Side-chain changes in a minibinder designed against the archaeal UPF0235 protein ENN11_01665

The target was the archaeal UPF0235 protein ENN11_01665, with the sequence MYSKAISETGDGVLIDVMVVPNSKETAMEWDPWRSRVRVKVRARPAKGKANEEVVEVFSSVGPSRIIRGHRSREKTVLIEASPDEVTSFLASYLQKS

The starting minibinder had the sequence SKRALLRAYNRALVRLNKAIQAGASARTVKRLLRRVKAAKRALKRNGVAATPLQRQLFKRNKRAVRRTVRNQ

Co-folded model of the target and the binder:
């Protein structure tokens, strides 16, 4: 399912996400059509606020930063954590869409 | 640090959720819920707010534990 959005690197784990700003609640869902984790954030899309909230979503797993797509809804996030920690996090927090 | 506390709470929540999904006994899920509550108290003692997703997963896990206990 979501394994298609995950890649291992020497620095940790990359996650391909699709950001949905202006949401009423923070949430994560699987997007099978885009093969991305859909991350709903409350922030408006302007001035990096959505980017900050996206990084915060993953911060409970490990140090996190956006490495690609800073100006796009489609982003890649690096998480400095083991693949097992990231997959367990996703398996627990993803909601059915 | 705030990050370490949030990481510990996250790990406790994930462990409980995995046990629920694996069909663990009422005894096991009650024990793991106690560990989750302990980590939550550690956040409160240090003035650290749980993330929105952690709050949602906590509520979901609590309901699931109640169901597991009721069915066993």
């Amino acid at each position: 399912m979501y394994s298609k959005a995950i890649s291992e690197t020497g620095d940790g784990v990359l996650i391909d996400v699709m950001v949905v700003p202006n949401s009423k609640e923070t949430a994560m869902e699987w997007d099978p059509w885009r093969s991305r984790v859909r991350v709903k954030v409350r922030a408006r899309p302007a001035k990096g606020k959505a980017n900050e909230e996206v990084v915060e979503v993953f911060s409970s797993v490990g140090p996190s930063r956006i490495i690609r797509g800073h100006r796009s809804r489609e982003k890649t996030v690096l998480i400095e954590a083991s693949p097992d920690e990231v997959t367990s996090f996703l398996a627990s927090y993803l909601q059915k869409s | 640090s705030k990050r370490a506390l949030l990481r510990a709470y996250n790990r406790a929540l994930v462990r409980l959720n995995k046990a629920i999904q694996a069909g663990a006994s009422a005894r096991t899920v009650k024990r793991l819920l106690r560990r989750v509550k302990a980590a939550k108290r550690a956040l409160k003692r240090n003035g650290v707010a749980a993330t929105p997703l952690q709050r949602q997963l906590f509520k979901r896990n609590k309901r699931a534990v109640r169901r597991t206990v009721r069915n066993q």

All structures and outcomes described here were computed, and none was confirmed by experiment.

The first variant put threonine in place of Val14, in the binder's first helix, and ranked far lower than the starting design. Valine had rested against Ser88 in a target helix, whereas threonine lay against Ser92, and the binder's Asn17 lost its packing there. The binder's Leu6 gained contact with target Ser60. Threonine resembles valine in shape but exchanges a methyl for a hydroxyl, which suggests that this position needed a nonpolar surface. Valine was kept.

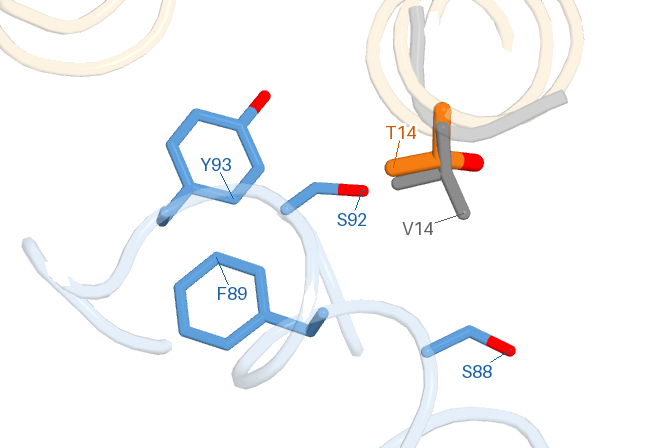
Threonine (orange) in place of Val14 (gray), with the target's Ser88, Phe89, Ser92 and Tyr93 in blue. These views use one predicted model apiece and draw its polar contacts as dashes; the discussion ignores those that don't recur across predictions.

Lysine in place of Gln21, in the first helix, together with alanine in place of Gln54, in the third, was predicted to strengthen binding. Gln21 had made no lasting contact, but the longer lysine donated a hydrogen bond to the backbone of target Ala91. Gln54 had grazed the target's Ser60 and Tyr93, and alanine grazed only Tyr93. The new bond is a plausible cause, although neither mutation was tested alone. Both were carried forward.

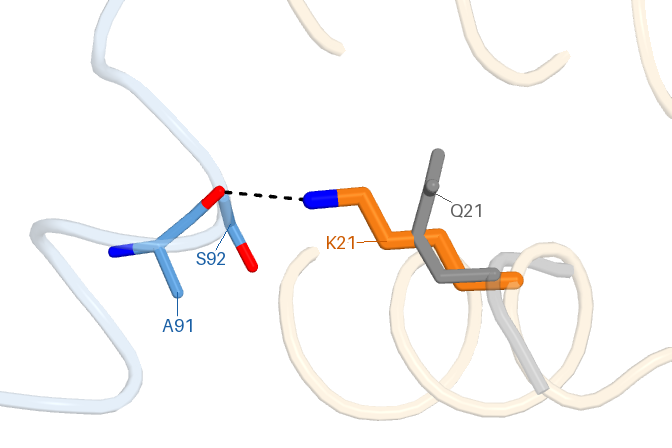
Lysine in place of Gln21, beside the target's Ala91 and Ser92.

With lysine in place of Arg7 and glutamate in place of Lys21, the binder underperformed the best design so far in silico. Lys7 preserved arginine's salt bridge to target Glu85. Glu21, unable to donate a hydrogen bond to the Ala91 backbone, paired with target Lys96 instead. The binder's Lys18 gained packing against target Ser88, while its Gln56 lost a hydrogen bond to target Gln95. The lost bonds may have outweighed the gains, and neither mutation was retained.

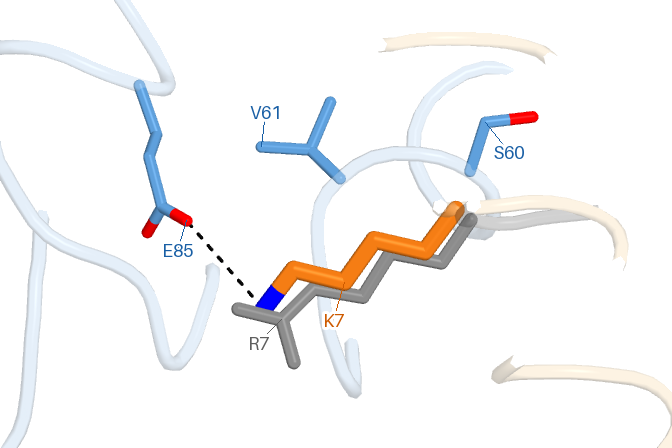
Lysine in place of Arg7, near the target's Ser60, Val61 and Glu85.

In the third helix, glutamate in place of Leu53 and asparagine in place of Leu57 ranked far lower. Leu53 had nestled among the target's Thr26, Ala27, Met28, Val57 and Tyr93, and Leu57 had covered its Ser92 and Tyr93. The variant could not be placed reliably on the target. Burying charged or polar groups in this largely nonpolar patch would probably strip them of water with little in return, so the leucines stayed.

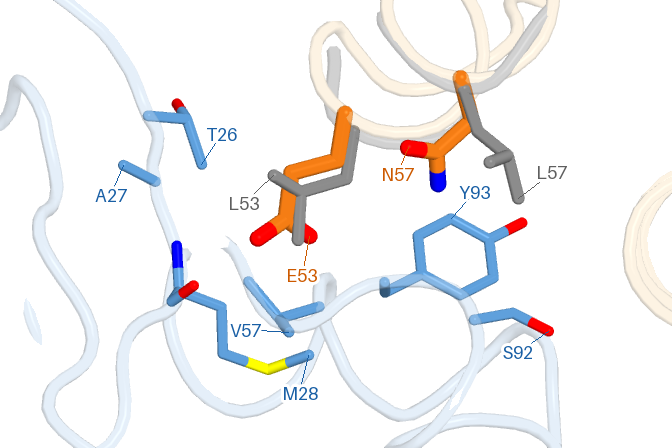
Glutamate in place of Leu53 and asparagine in place of Leu57, overlaid on the earlier pose by the target's Thr26, Ala27, Met28, Val57, Ser92 and Tyr93.

Alanine in place of Asn17 was expected to hurt considerably. The asparagine had both lain against target Ser92 and hydrogen-bonded to it, whereas alanine scarcely reached it. One helical turn away, the binder's Lys21 also lost its bond to the target's Ala91 backbone. Asn17, which was retained, thus seemed to hold this end of the first helix in position.

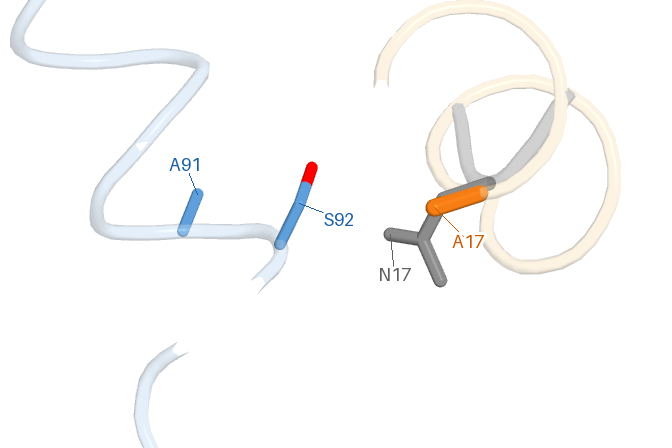
Alanine in place of Asn17, beside the target's Ala91 and Ser92.

A variant with methionine in place of Leu57 ranked far below the best design so far. Methionine covered the same target residues, Ser92 and Tyr93, although the binder's neighboring Gln56 lost its hydrogen bond to target Gln95. These contacts hardly explain so large a drop. Perhaps the branched, less flexible leucine fitted more snugly, and it remained.

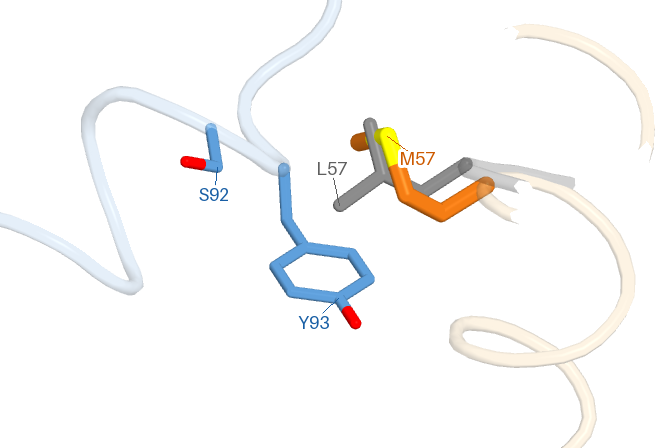
Methionine in place of Leu57, against the target's Ser92 and Tyr93.

Valine in place of Arg11, in the first helix, left the ranking about the same. The arginine had formed a salt bridge with target Glu85, and valine made no persistent contact. That bridge apparently contributed little, as is common for ion pairs exposed to water. The mutation was not adopted.

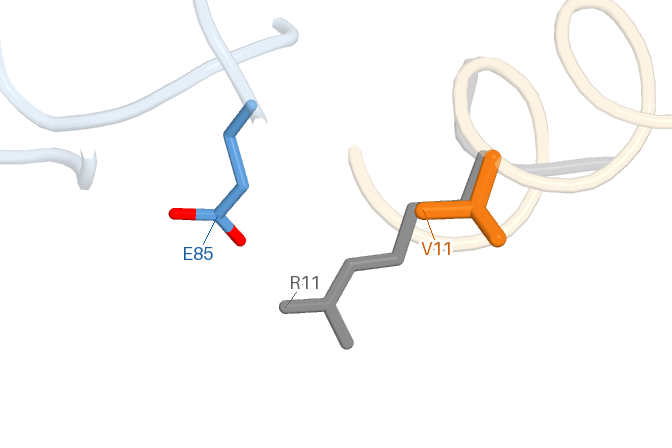
Valine in place of Arg11, near the target's Glu85.

Glutamine in place of Arg11 was expected neither to help nor to hurt. The neutral amide only brushed target Glu85, so the salt bridge again disappeared without evident cost. Position 11 appeared tolerant of quite different side chains, and arginine stayed.

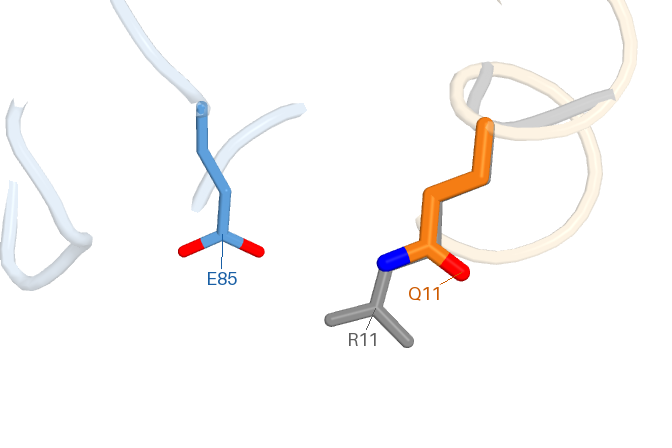
Glutamine in place of Arg11, near the target's Glu85.

Near the binder's amino terminus, tyrosine in place of Arg3 and lysine in place of Leu6 were together predicted to weaken binding. Arg3 had touched Pro63 in a target loop, and tyrosine spread across Ser59, Gly62 and Pro63. Leu6 had only skimmed target Ser60, whereas lysine formed a salt bridge with target Glu56 and both hydrogen-bonded to and lay against Ser59. The richer contacts do not account for the result, and both mutations were dropped.

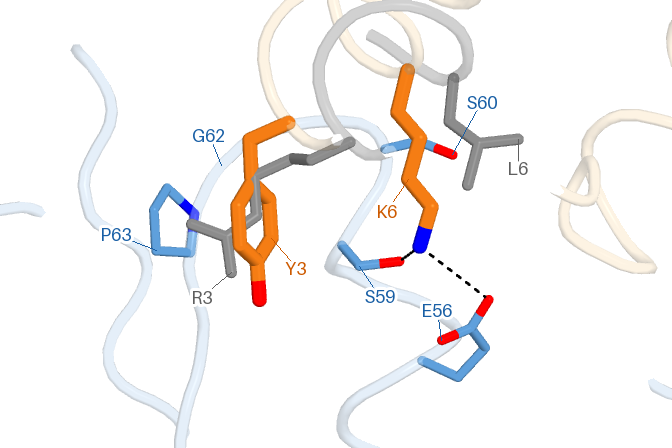
Tyrosine in place of Arg3 and lysine in place of Leu6, with the target's Glu56, Ser59, Ser60, Gly62 and Pro63.

Glycine in place of Pro52, early in the third helix, underperformed in silico. The proline ring had leaned on Thr26 in a target loop. Glycine lost that contact, although the binder's Asn10 gained one with target Phe89. Removing the ring probably cost both nonpolar surface and backbone rigidity, and proline was kept.

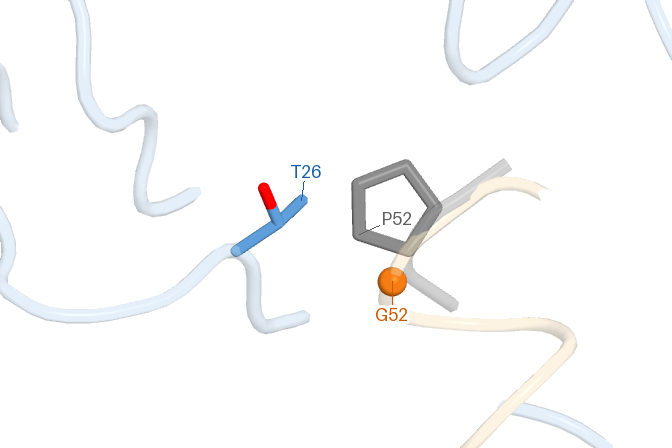
Glycine in place of Pro52, beside the target's Thr26.

Serine in place of Asn10, in the first helix, outperformed the best design so far in silico. It preserved asparagine's hydrogen bond to target Tyr93 while giving up the packing against Ser60. The binder's Arg7 meanwhile left its salt bridge with target Glu85, hydrogen-bonded to the backbone of Ser59, and settled against Gly62 and Pro63. The smaller polar residue may have let the helix sit more favorably. Ser10 was carried forward.

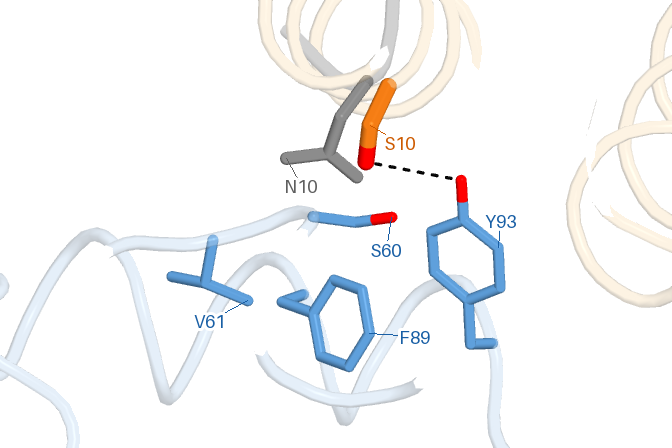
Serine in place of Asn10, among the target's Ser60, Val61, Phe89 and Tyr93.

Leucine in place of Ser10 was predicted to weaken binding sharply. No dependable arrangement of the complex emerged, so its contacts could not be assessed. Leucine is bulkier than serine and cannot form its side-chain hydrogen bond to target Tyr93, and either difference could have been responsible. Serine remained.

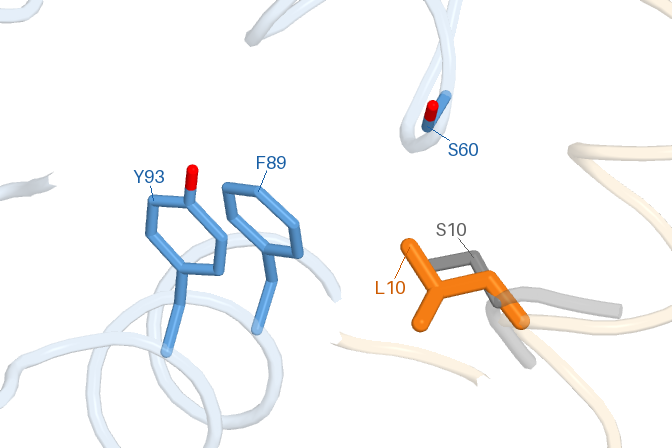
Leucine in place of Ser10, near the target's Ser60, Phe89 and Tyr93.

The combination of glutamate in place of Arg3 and alanine in place of Ser10 ranked much lower. Its position on the target was uncertain. Alanine lacked the hydroxyl that had bonded to target Tyr93. Arg3 had held no stable contact at this stage, but glutamate might have been repelled by acidic target residues such as Glu56. The two effects could not be separated, and neither mutation was kept.

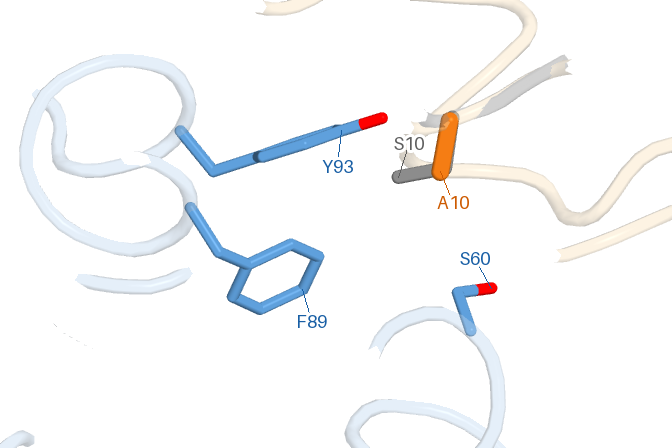
Alanine in place of Ser10, near the target's Ser60, Phe89 and Tyr93.

Aspartate in place of Asn17, with serine in place of Arg60, underperformed by a wide margin in silico. Aspartate maintained both the hydrogen bond and the packing with target Ser92. The binder's Arg60 had reached from the third helix to that residue's backbone, but the short serine fell out of contact. The loss could reflect this missing bond, the new negative charge at position 17, or both. The pair was discarded.

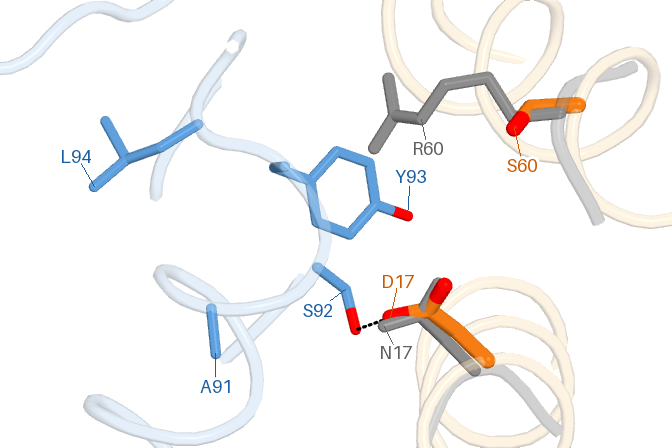
Aspartate in place of Asn17 and serine in place of Arg60, with the target's Ala91, Ser92, Tyr93 and Leu94.

Arginine in place of Ala54 was expected to hurt substantially. Alanine had made only glancing contact with target Tyr93, and with arginine the binder had no well-defined placement. Since glutamine had been accommodated here earlier, arginine's greater length or its charge may have been the obstacle, next to the two leucines. Alanine was retained.

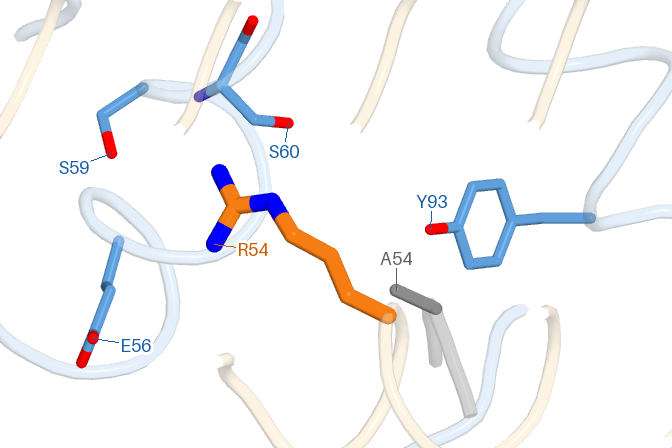
Arginine in place of Ala54, near the target's Glu56, Ser59, Ser60 and Tyr93.

Tryptophan in place of Val14, combined with isoleucine in place of Leu53, ranked far lower. In the best design so far, Val14 touched the target's Ser88 and Tyr93, and Leu53 its Thr26, Ala27, Val57 and Tyr93. The variant yielded no trustworthy complex. Both replacements were hydrophobic, so shape was the likelier problem: tryptophan is much larger than valine, and isoleucine branches closer to the backbone than leucine. Either could have been at fault, and neither was adopted.

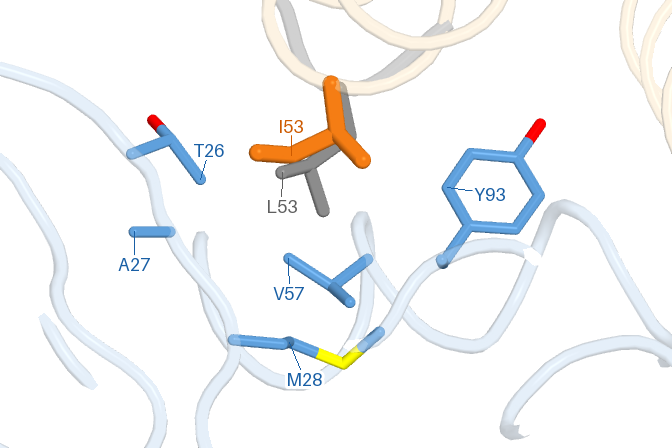
Isoleucine in place of Leu53, overlaid on the earlier pose by the target's Thr26, Ala27, Met28, Val57 and Tyr93.

Arginine in place of Leu6 ranked higher than the best design so far. Leucine had made only marginal contact with target Glu56, whereas arginine formed a salt bridge with it, suggesting that a cation suited this acidic spot. Lysine had made the same bridge in a lower-ranking variant, but alongside Tyr3 and before Ser10 was introduced, so the two cations were never compared directly. Arg6 was kept.

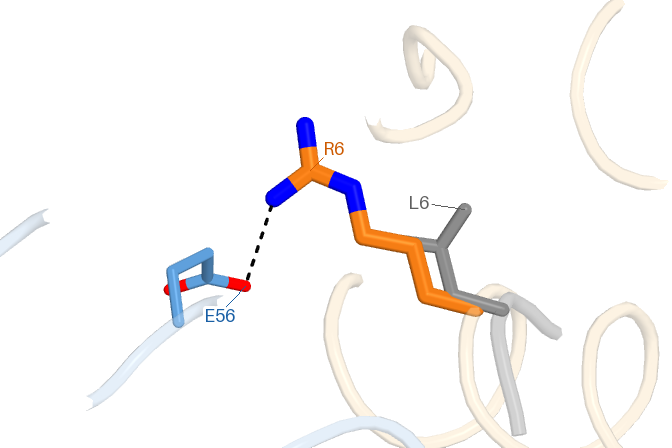
Arginine in place of Leu6, beside the target's Glu56.

This variant was the best overall and ranked far higher than the starting design, with a confidently predicted interface. It carried arginine in place of Leu6, serine in place of Asn10, lysine in place of Gln21 and alanine in place of Gln54, giving the sequence SKRALRRAYSRALVRLNKAIKAGASARTVKRLLRRVKAAKRALKRNGVAATPLARQLFKRNKRAVRRTVRNQ

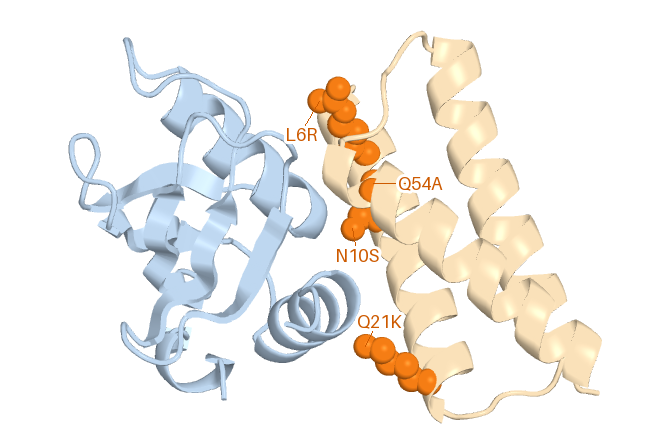
The final complex, with the target in pale blue, the binder in pale orange and the side chains that differ from the start as orange spheres.

Taken together, the predictions favored a binder that surrounded the target's Ser92 and Tyr93 from two helices. In the binder's third helix, they favored Leu53 in the nonpolar patch formed by the target's Thr26, Ala27, Val57 and Tyr93, Leu57 over Ser92 and Tyr93, and a rigid Pro52 against Thr26. In its first helix, they favored a compact, nonpolar Val14, a small hydrogen-bonding Ser10 facing Tyr93, and the amide of Asn17 against Ser92.

Around this center, the preferred designs used long, basic side chains. The binder's Arg6 and Arg3 paired with target Glu56, while its Arg7, Lys21 and Arg60 bonded to the target backbone at Ser59, Ala91 and Ser92, respectively. Of these, only Arg6 was tested alone. The salt bridge from binder position 11 to target Glu85 appeared dispensable.

The predictions disfavored threonine at binder position 14, leucine at 10, alanine at 17, glycine at 52, arginine at 54 and even the conservative methionine at 57. Every variant that introduced an acidic residue also ranked lower, although each carried a second mutation. The models therefore pointed to preserving the exact shape and polarity of the central side chains, and to seeking gains from positive charges at the rim.